A nanobody against a KTSC domain-containing protein

The target was a KTSC domain-containing protein from Gimesia.

Target sequence: MRFRVFRAFSRLFSRKRDIVNYLSVADGIDFQLRDGTVTPGFRWPDVTRIETYKIDLMVYDEVALRFSTSTGRYEILEGHAAFQDCFAELEQQFGLSPEWYFQVMEQAFETNHRVLYQKAGVGSN

Starting nanobody, numbered sequentially along the chain: QLQLVESGGGLVQAGGSMRLSCAASRNIADDAIGWHRQAPGKQRELVAKIEGTETSYADSVKGRFTISRDNTKNTVYLQMNSLKVEDTAVYYCAAVDLKDSRLYWGQGTQVTVSS

Here is the predicted structure of the unmutated complex.
């Protein structure tokens, strides 16, 4: 019981359950919630780690970007509205060539997980 | 703002050759262009990429497929030789516009290799 309650508290800082879309804004990403409201999300200076990988959604695959921030981890999928804007933002904010997309696609039938960005000195809890 | 249209697919016997074309609605000299394929029930596979003069290939097609670009025609080609049944797939071209950092996909062309 105590172990399960701890994991539930851990997940309360995740915004995943109510977020149905990600919206690109001038300095980051806002969240669109299930009830239609738009709330502030994460901002580019607060990102500490960016990962990319492929996911199997049974009838198709998608490329994902996962952003680690001070408030949580957020997964933007290829089908989300903000995904296209992430190409420009990753280049502008983090100096990442958009070739990462082809790189995550290189090895067929695998997740091809890659760390695209890791803020220096982040790793202490 | 960028439209990509694939053509040249069809039925071919194993051991044969086929050339696919990806016609772009604008100049693509500054884009990274990739050919991808997807067989039924499988994930997409990047088979060839061209950026400037630099090319790269998946191990499964290296030595058999050649990507090339004709900037005067805004077209990227995939020459496929020594075709195998396992090359059967829908082939898609994709472009990453390196100036605006956007990804564009074509609608695909079917390639069927019969034994």
């Amino acid at each position: 019981m105590r172990f399960r309650v701890f994991r539930a508290f851990s997940r309360l800082f995740s915004r995943k359950r109510d977020i149905v879309n990600y919206l690109s804004v001038a300095d980051g990403i806002d969240f669109q919630l299930r009830d239609g409201t738009v709330t502030p999300g994460f901002r580019w200076p607060d990102v500490t780690r960016i990962e990319t990988y492929k996911i199997d959604l049974m009838v198709y695959d998608e490329v994902a970007l996962r952003f680690s921030t001070s408030t949580g981890r957020y997964e933007i999928l290829e089908g989300h509205a903000a995904f296209q804007d992430c190409f420009a933002e990753l280049e502008q904010q983090f100096g990442l060539s958009p070739e990462w997309y082809f790189q995550v696609m290189e090895q067929a039938f695998e997740t091809n997980h890659r760390v695209l960005y890791q803020k220096a000195g982040v790793g202490s809890n | 703002q960028l439209q990509l249209v694939e053509s040249g697919g069809g039925l071919v016997q194993a051991g044969g050759s086929m050339r696919l074309s990806c016609a772009a609605s604008r100049n693509i000299a500054d884009d990274a262009i990739g050919w991808h394929r997807q067989a039924p029930g499988k994930q997409r596979e990047l088979v060839a990429k061209i950026e400037g003069t630099e090319t790269s290939y998946a191990d499964s097609v290296k030595g058999r497929f050649t990507i090339s670009r004709d900037n005067t025609k805004n077209t990227v080609y995939l020459q496929m030789n020594s075709l195998k049944v396992e090359d059967t797939a829908v082939y898609y071209c994709a472009a990453v516009d390196l100036k605006d950092s956007r990804l564009y996909w074509g609608q695909g062309t079917q390639v069927t290799v019969s034994s």

All structures and binding outcomes described here were predicted by computation rather than measured.

Given D100P, the binder was predicted to bind about as well as the starting design, which remained the reference, the best design so far and the basis for the next mutant. Aspartate and proline at this CDR3 position both only grazed target A88. Contacts shifted elsewhere, including new backbone hydrogen bonds to target K54 and M105, without net benefit.

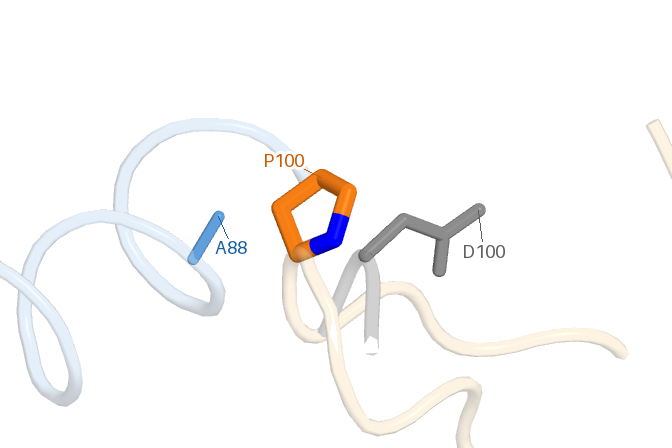
D100P beside target A88, with the old side chain in gray, the new one in orange and the target in blue. Dashes in these pictures mark polar contacts in a single prediction; some don't hold up in repeat predictions, and the text doesn't count them.

For I33V, predicted binding moved in neither direction. This CDR1 residue lay at the margin of contact with target F102, with or without its extra methyl group.

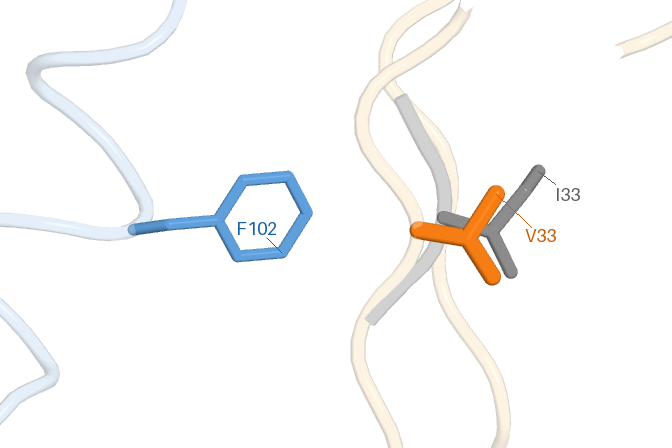
I33V beside target F102.

Applied to the reference, R102T strongly disfavored predicted binding. The CDR3 arginine had rested against target Q84, and the mutant could not be placed on the target reliably. A short, beta-branched side chain may have been unable to supply that packing or to support the shape of the loop.

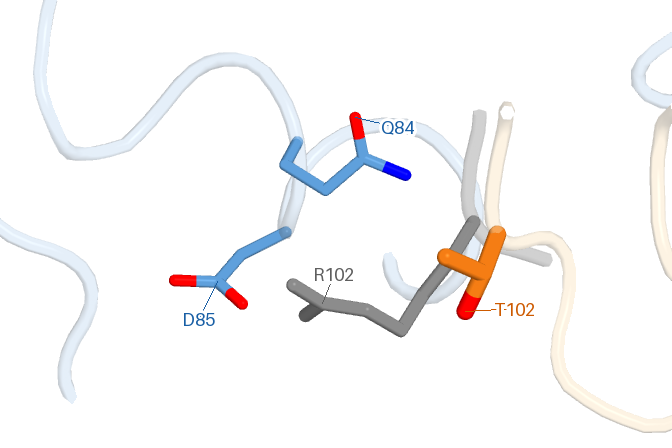
R102T with target Q84 and D85.

With V96I, the binder was expected to bind better, and this mutant became the reference. Like valine, the CDR3 isoleucine lay against target P98 and F102, and its additional carbon probably filled that nonpolar site more fully. Elsewhere, binder R44 and L46 gained backbone hydrogen bonds to target K54 and M105, respectively, and binder W105 gained a hydrogen bond to target Y101, while binder Q43 lost contact with target F109. The backbone bonds had also appeared with D100P, so they were unlikely to explain the gain alone.

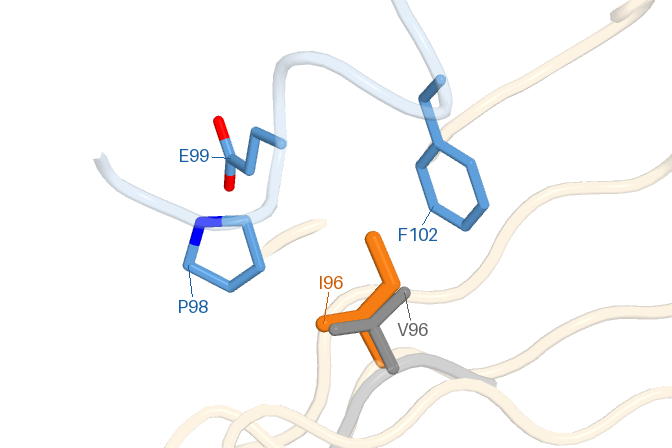
V96I with target P98, E99 and F102.

E51K moved predicted binding upward and joined V96I in the reference. The CDR2 glutamate had held a negative charge close to target E99, whereas lysine lay along that residue and formed a salt bridge with it. Nearby, binder K49 gained a salt bridge to target E106. Turning repulsion into attraction on this acidic face of the target helix was the likely cause.

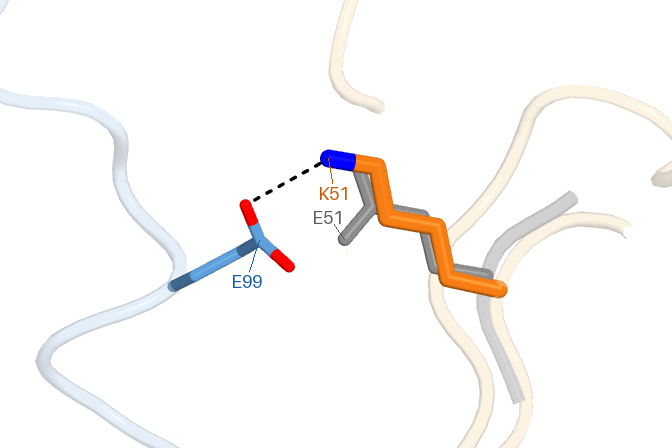
E51K beside target E99.

Introduced into the new reference, R102Y was neutral for predicted binding and was not kept. Tyrosine preserved the packing against target Q84. Taken with the threonine result, this suggested that the position needed a sizeable side chain more than a positive charge.

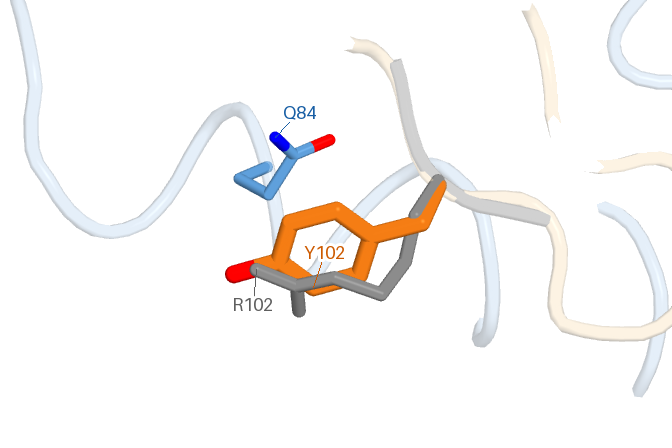
R102Y beside target Q84.

Given G34F, the binder was predicted to bind far worse. The CDR1 glycine had made only glancing contact with target F102, and no dependable model of the mutant complex emerged. The absence of a side chain probably left room for the target's ring, room that a second ring would have occupied.

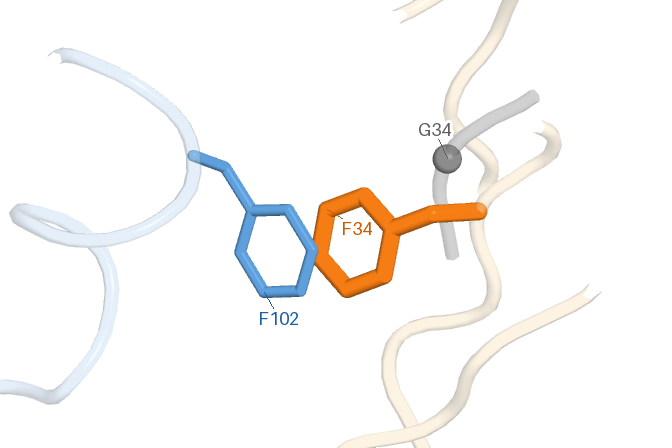
G34F beside target F102.

For L98M, computed binding stayed level, and the reference stood. Methionine kept the CDR3 leucine's contact with target P98 and extended to target E99. Binder R102 gained a salt bridge to target D85 while binder S101 lost its hydrogen bond to target E91, changes that may have offset each other.

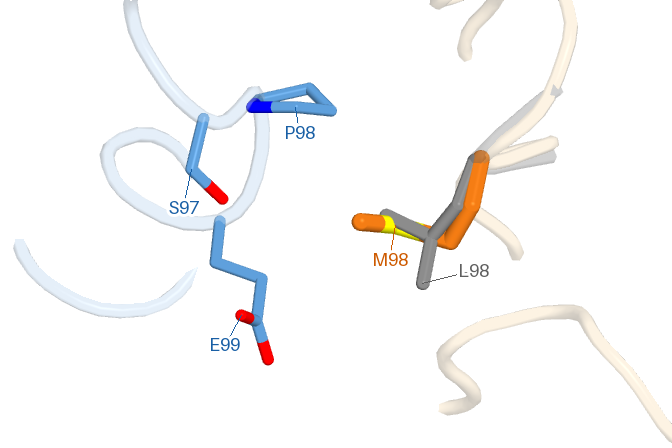
L98M with target S97, P98 and E99.

Applied to the reference, L103T weighed heavily against predicted binding. The CDR3 leucine had nestled against target F87 and Y101 and made a backbone hydrogen bond to target Q84. The mutant's position on the target was uncertain, but threonine was plausibly too short and too polar to cover those aromatic rings.

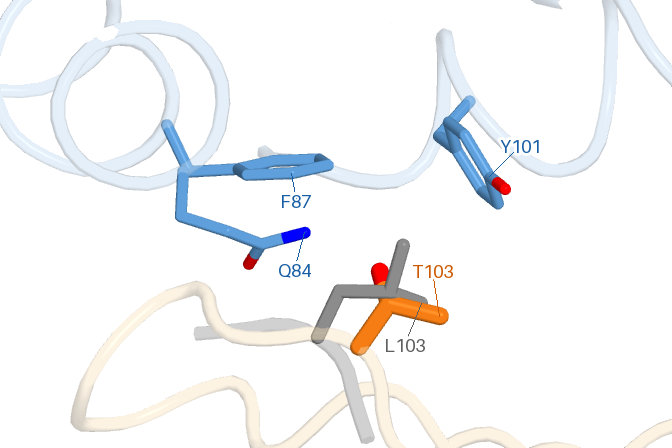
L103T with target Q84, F87 and Y101.

With G34K, the binder was expected to bind much more weakly. Where glycine had just reached target F102, lysine left the complex without a reliable arrangement. A flexible, charged side chain thus fared as poorly as the aromatic one, pointing to a lack of space or to a need for glycine in the binder's own fold.

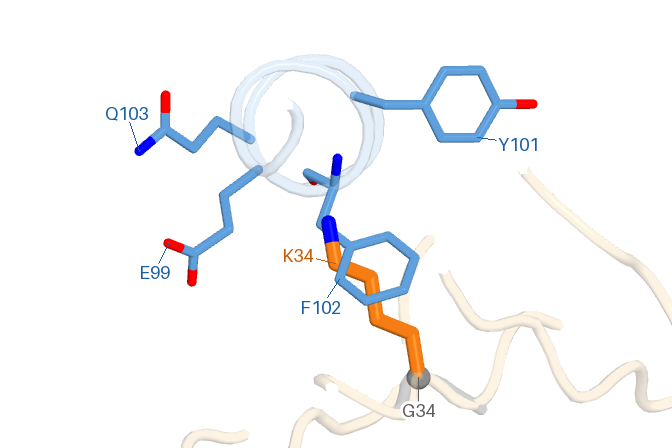
G34K laid onto the pose of the reference, with target E99, Y101, F102 and Q103.

D100T shifted predicted binding neither up nor down and was set aside. Threonine, like aspartate, only skimmed target A88. The salt bridge between binder R102 and target D85 appeared again, still without evident advantage.

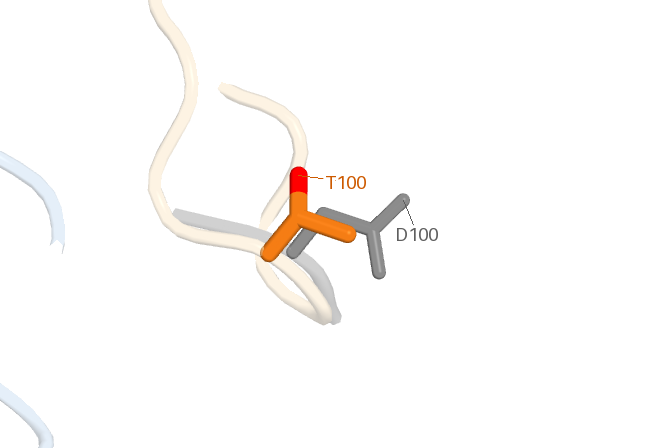
D100T, with no target residue near enough to be drawn.

Placed in the reference, A94K disfavored predicted binding. The alanine at the base of CDR3 had sat against target F102. Lysine exchanged that contact for a hydrogen bond to target Y101, and binder W105 lost both its packing and its hydrogen bond with the same tyrosine. The long side chain appeared to displace a better partner.

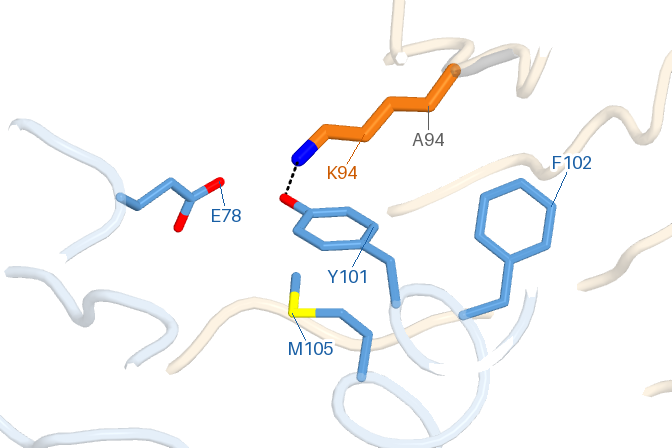
A94K with target E78, Y101, F102 and M105.

Given K51R, the binder was predicted to bind much as before, so lysine stayed. Arginine retained both the packing and the salt bridge with target E99, which binder A32 now also touched. Either basic side chain seemed able to complement the glutamate.

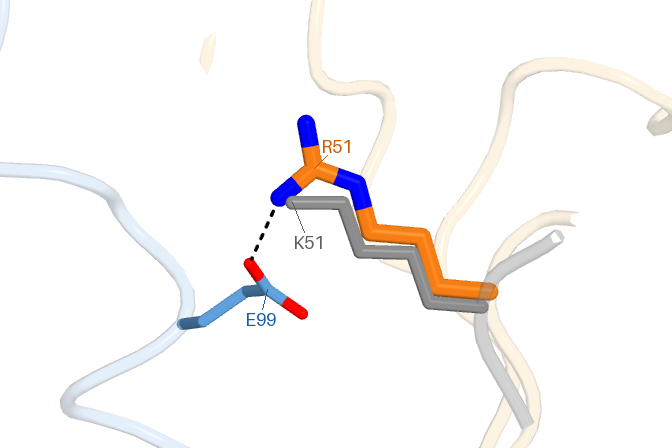
K51R beside target E99.

When I33V was tried again, now alongside V96I+E51K, computed binding showed no clear change. Contact with target F102 remained marginal, and isoleucine was retained.

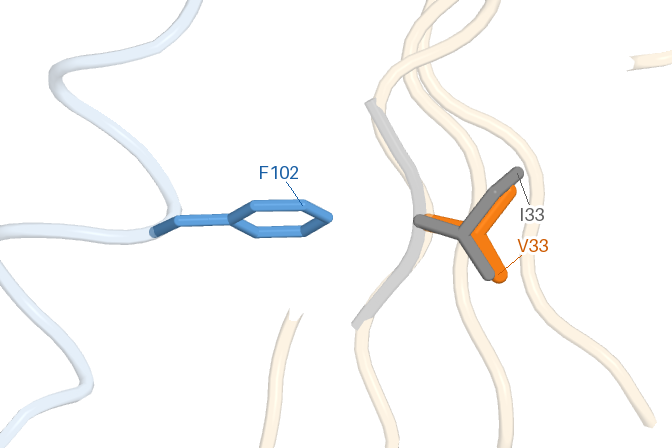
I33V in the V96I+E51K background, beside target F102.

Applied to the reference, K49Y sharply disfavored predicted binding. Tyrosine still leaned on target F102 but could not reproduce the CDR2 lysine's salt bridge to target E106. A hydrogen bond between binder Q38 and target D61 also disappeared. Lysine probably suited this site because it offered both a hydrocarbon stem to the ring and a charged tip to the acid.

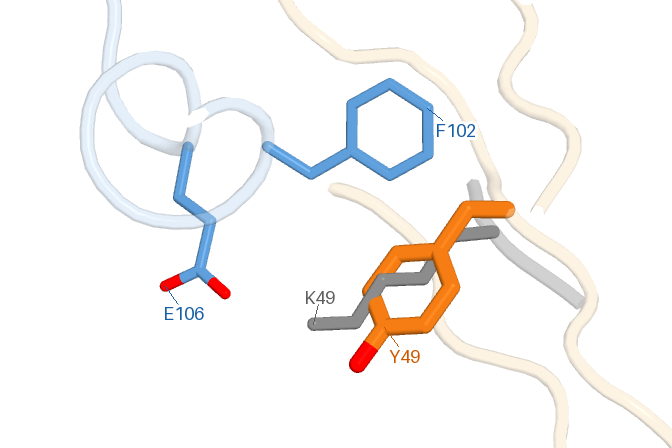
K49Y with target F102 and E106.

With L98T, the binder was expected to bind about equally well, and the reference was unchanged. Threonine gave up the leucine's contact with target P98 and found no lasting replacement. Binder I96 came against target E99 as binder K51 lost its packing there, and binder R102 paired with target D85. Since methionine had also been tolerated, the contact from binder position 98 appeared dispensable.

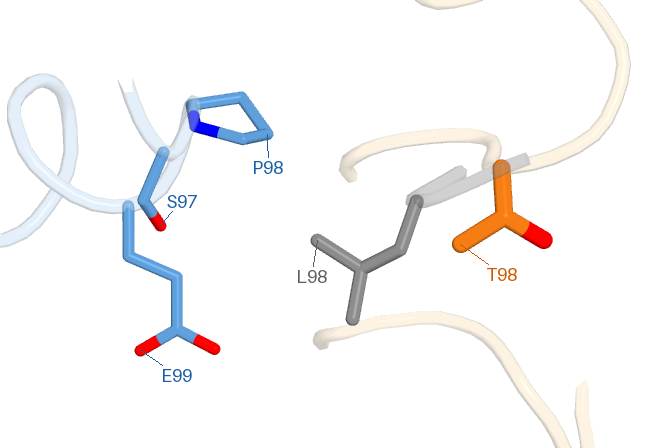
L98T with target S97, P98 and E99.

I96R sent predicted binding steeply downward. Isoleucine had fitted against target P98 and F102, whereas the arginine mutant yielded no trustworthy binding geometry. A site that accepted valine and preferred isoleucine presumably could not accommodate a long side chain whose charge was costly to bury.

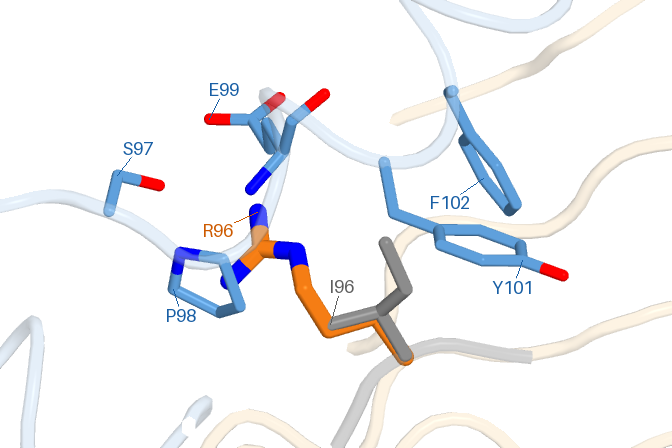
I96R laid onto the pose of the reference, with target S97, P98, E99, Y101 and F102.

Introduced into the reference, D100I favored predicted binding and was kept. Isoleucine only brushed target A88, as aspartate had, so the contacts did not explain the gain. Removal of the negative charge was not a sufficient explanation either, because proline and threonine had made no difference.

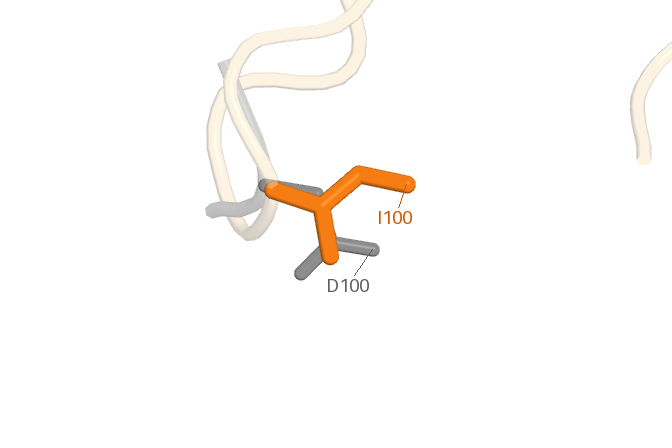
D100I, with no target residue near enough to be drawn.

The best design of the series was E51K+V96I+D100I. It was predicted to bind far better than the starting nanobody, and its interface was modelled with confidence.

Final sequence: QLQLVESGGGLVQAGGSMRLSCAASRNIADDAIGWHRQAPGKQRELVAKIKGTETSYADSVKGRFTISRDNTKNTVYLQMNSLKVEDTAVYYCAAIDLKISRLYWGQGTQVTVSS

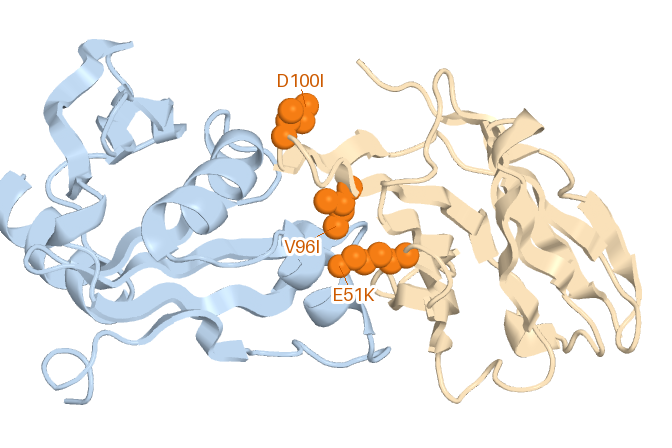
The whole final complex, with the target in pale blue, the binder in pale orange and the side chains that differ from the start as orange spheres.

Overall, the predictions favored a close nonpolar fit around target F87, P98, Y101 and F102. On the binder, this meant isoleucine at 96, leucine at 103, a small alanine at 94 and glycine at 34, with W105 against target Y101. Beside that patch they favored positive charge, with lysine at binder position 49 for target E106 and lysine or arginine at 51 for target E99. Binder position 102 did best with a large side chain, arginine or tyrosine, against target Q84. The binder's framework also carried much of the modelled interface, with H36 and L46 against target F102 and M105, and R44 forming salt bridges to target D61 and E78, although no mutant tested these positions.

Binder positions 33, 98 and 100 tolerated every substitution tried, with an unexplained preference for isoleucine at 100. The predictions argued against bulk at binder position 34, long charged side chains at 94 and 96, threonine at 102 or 103, an acid at 51, and trading the charge at 49 for an aromatic ring.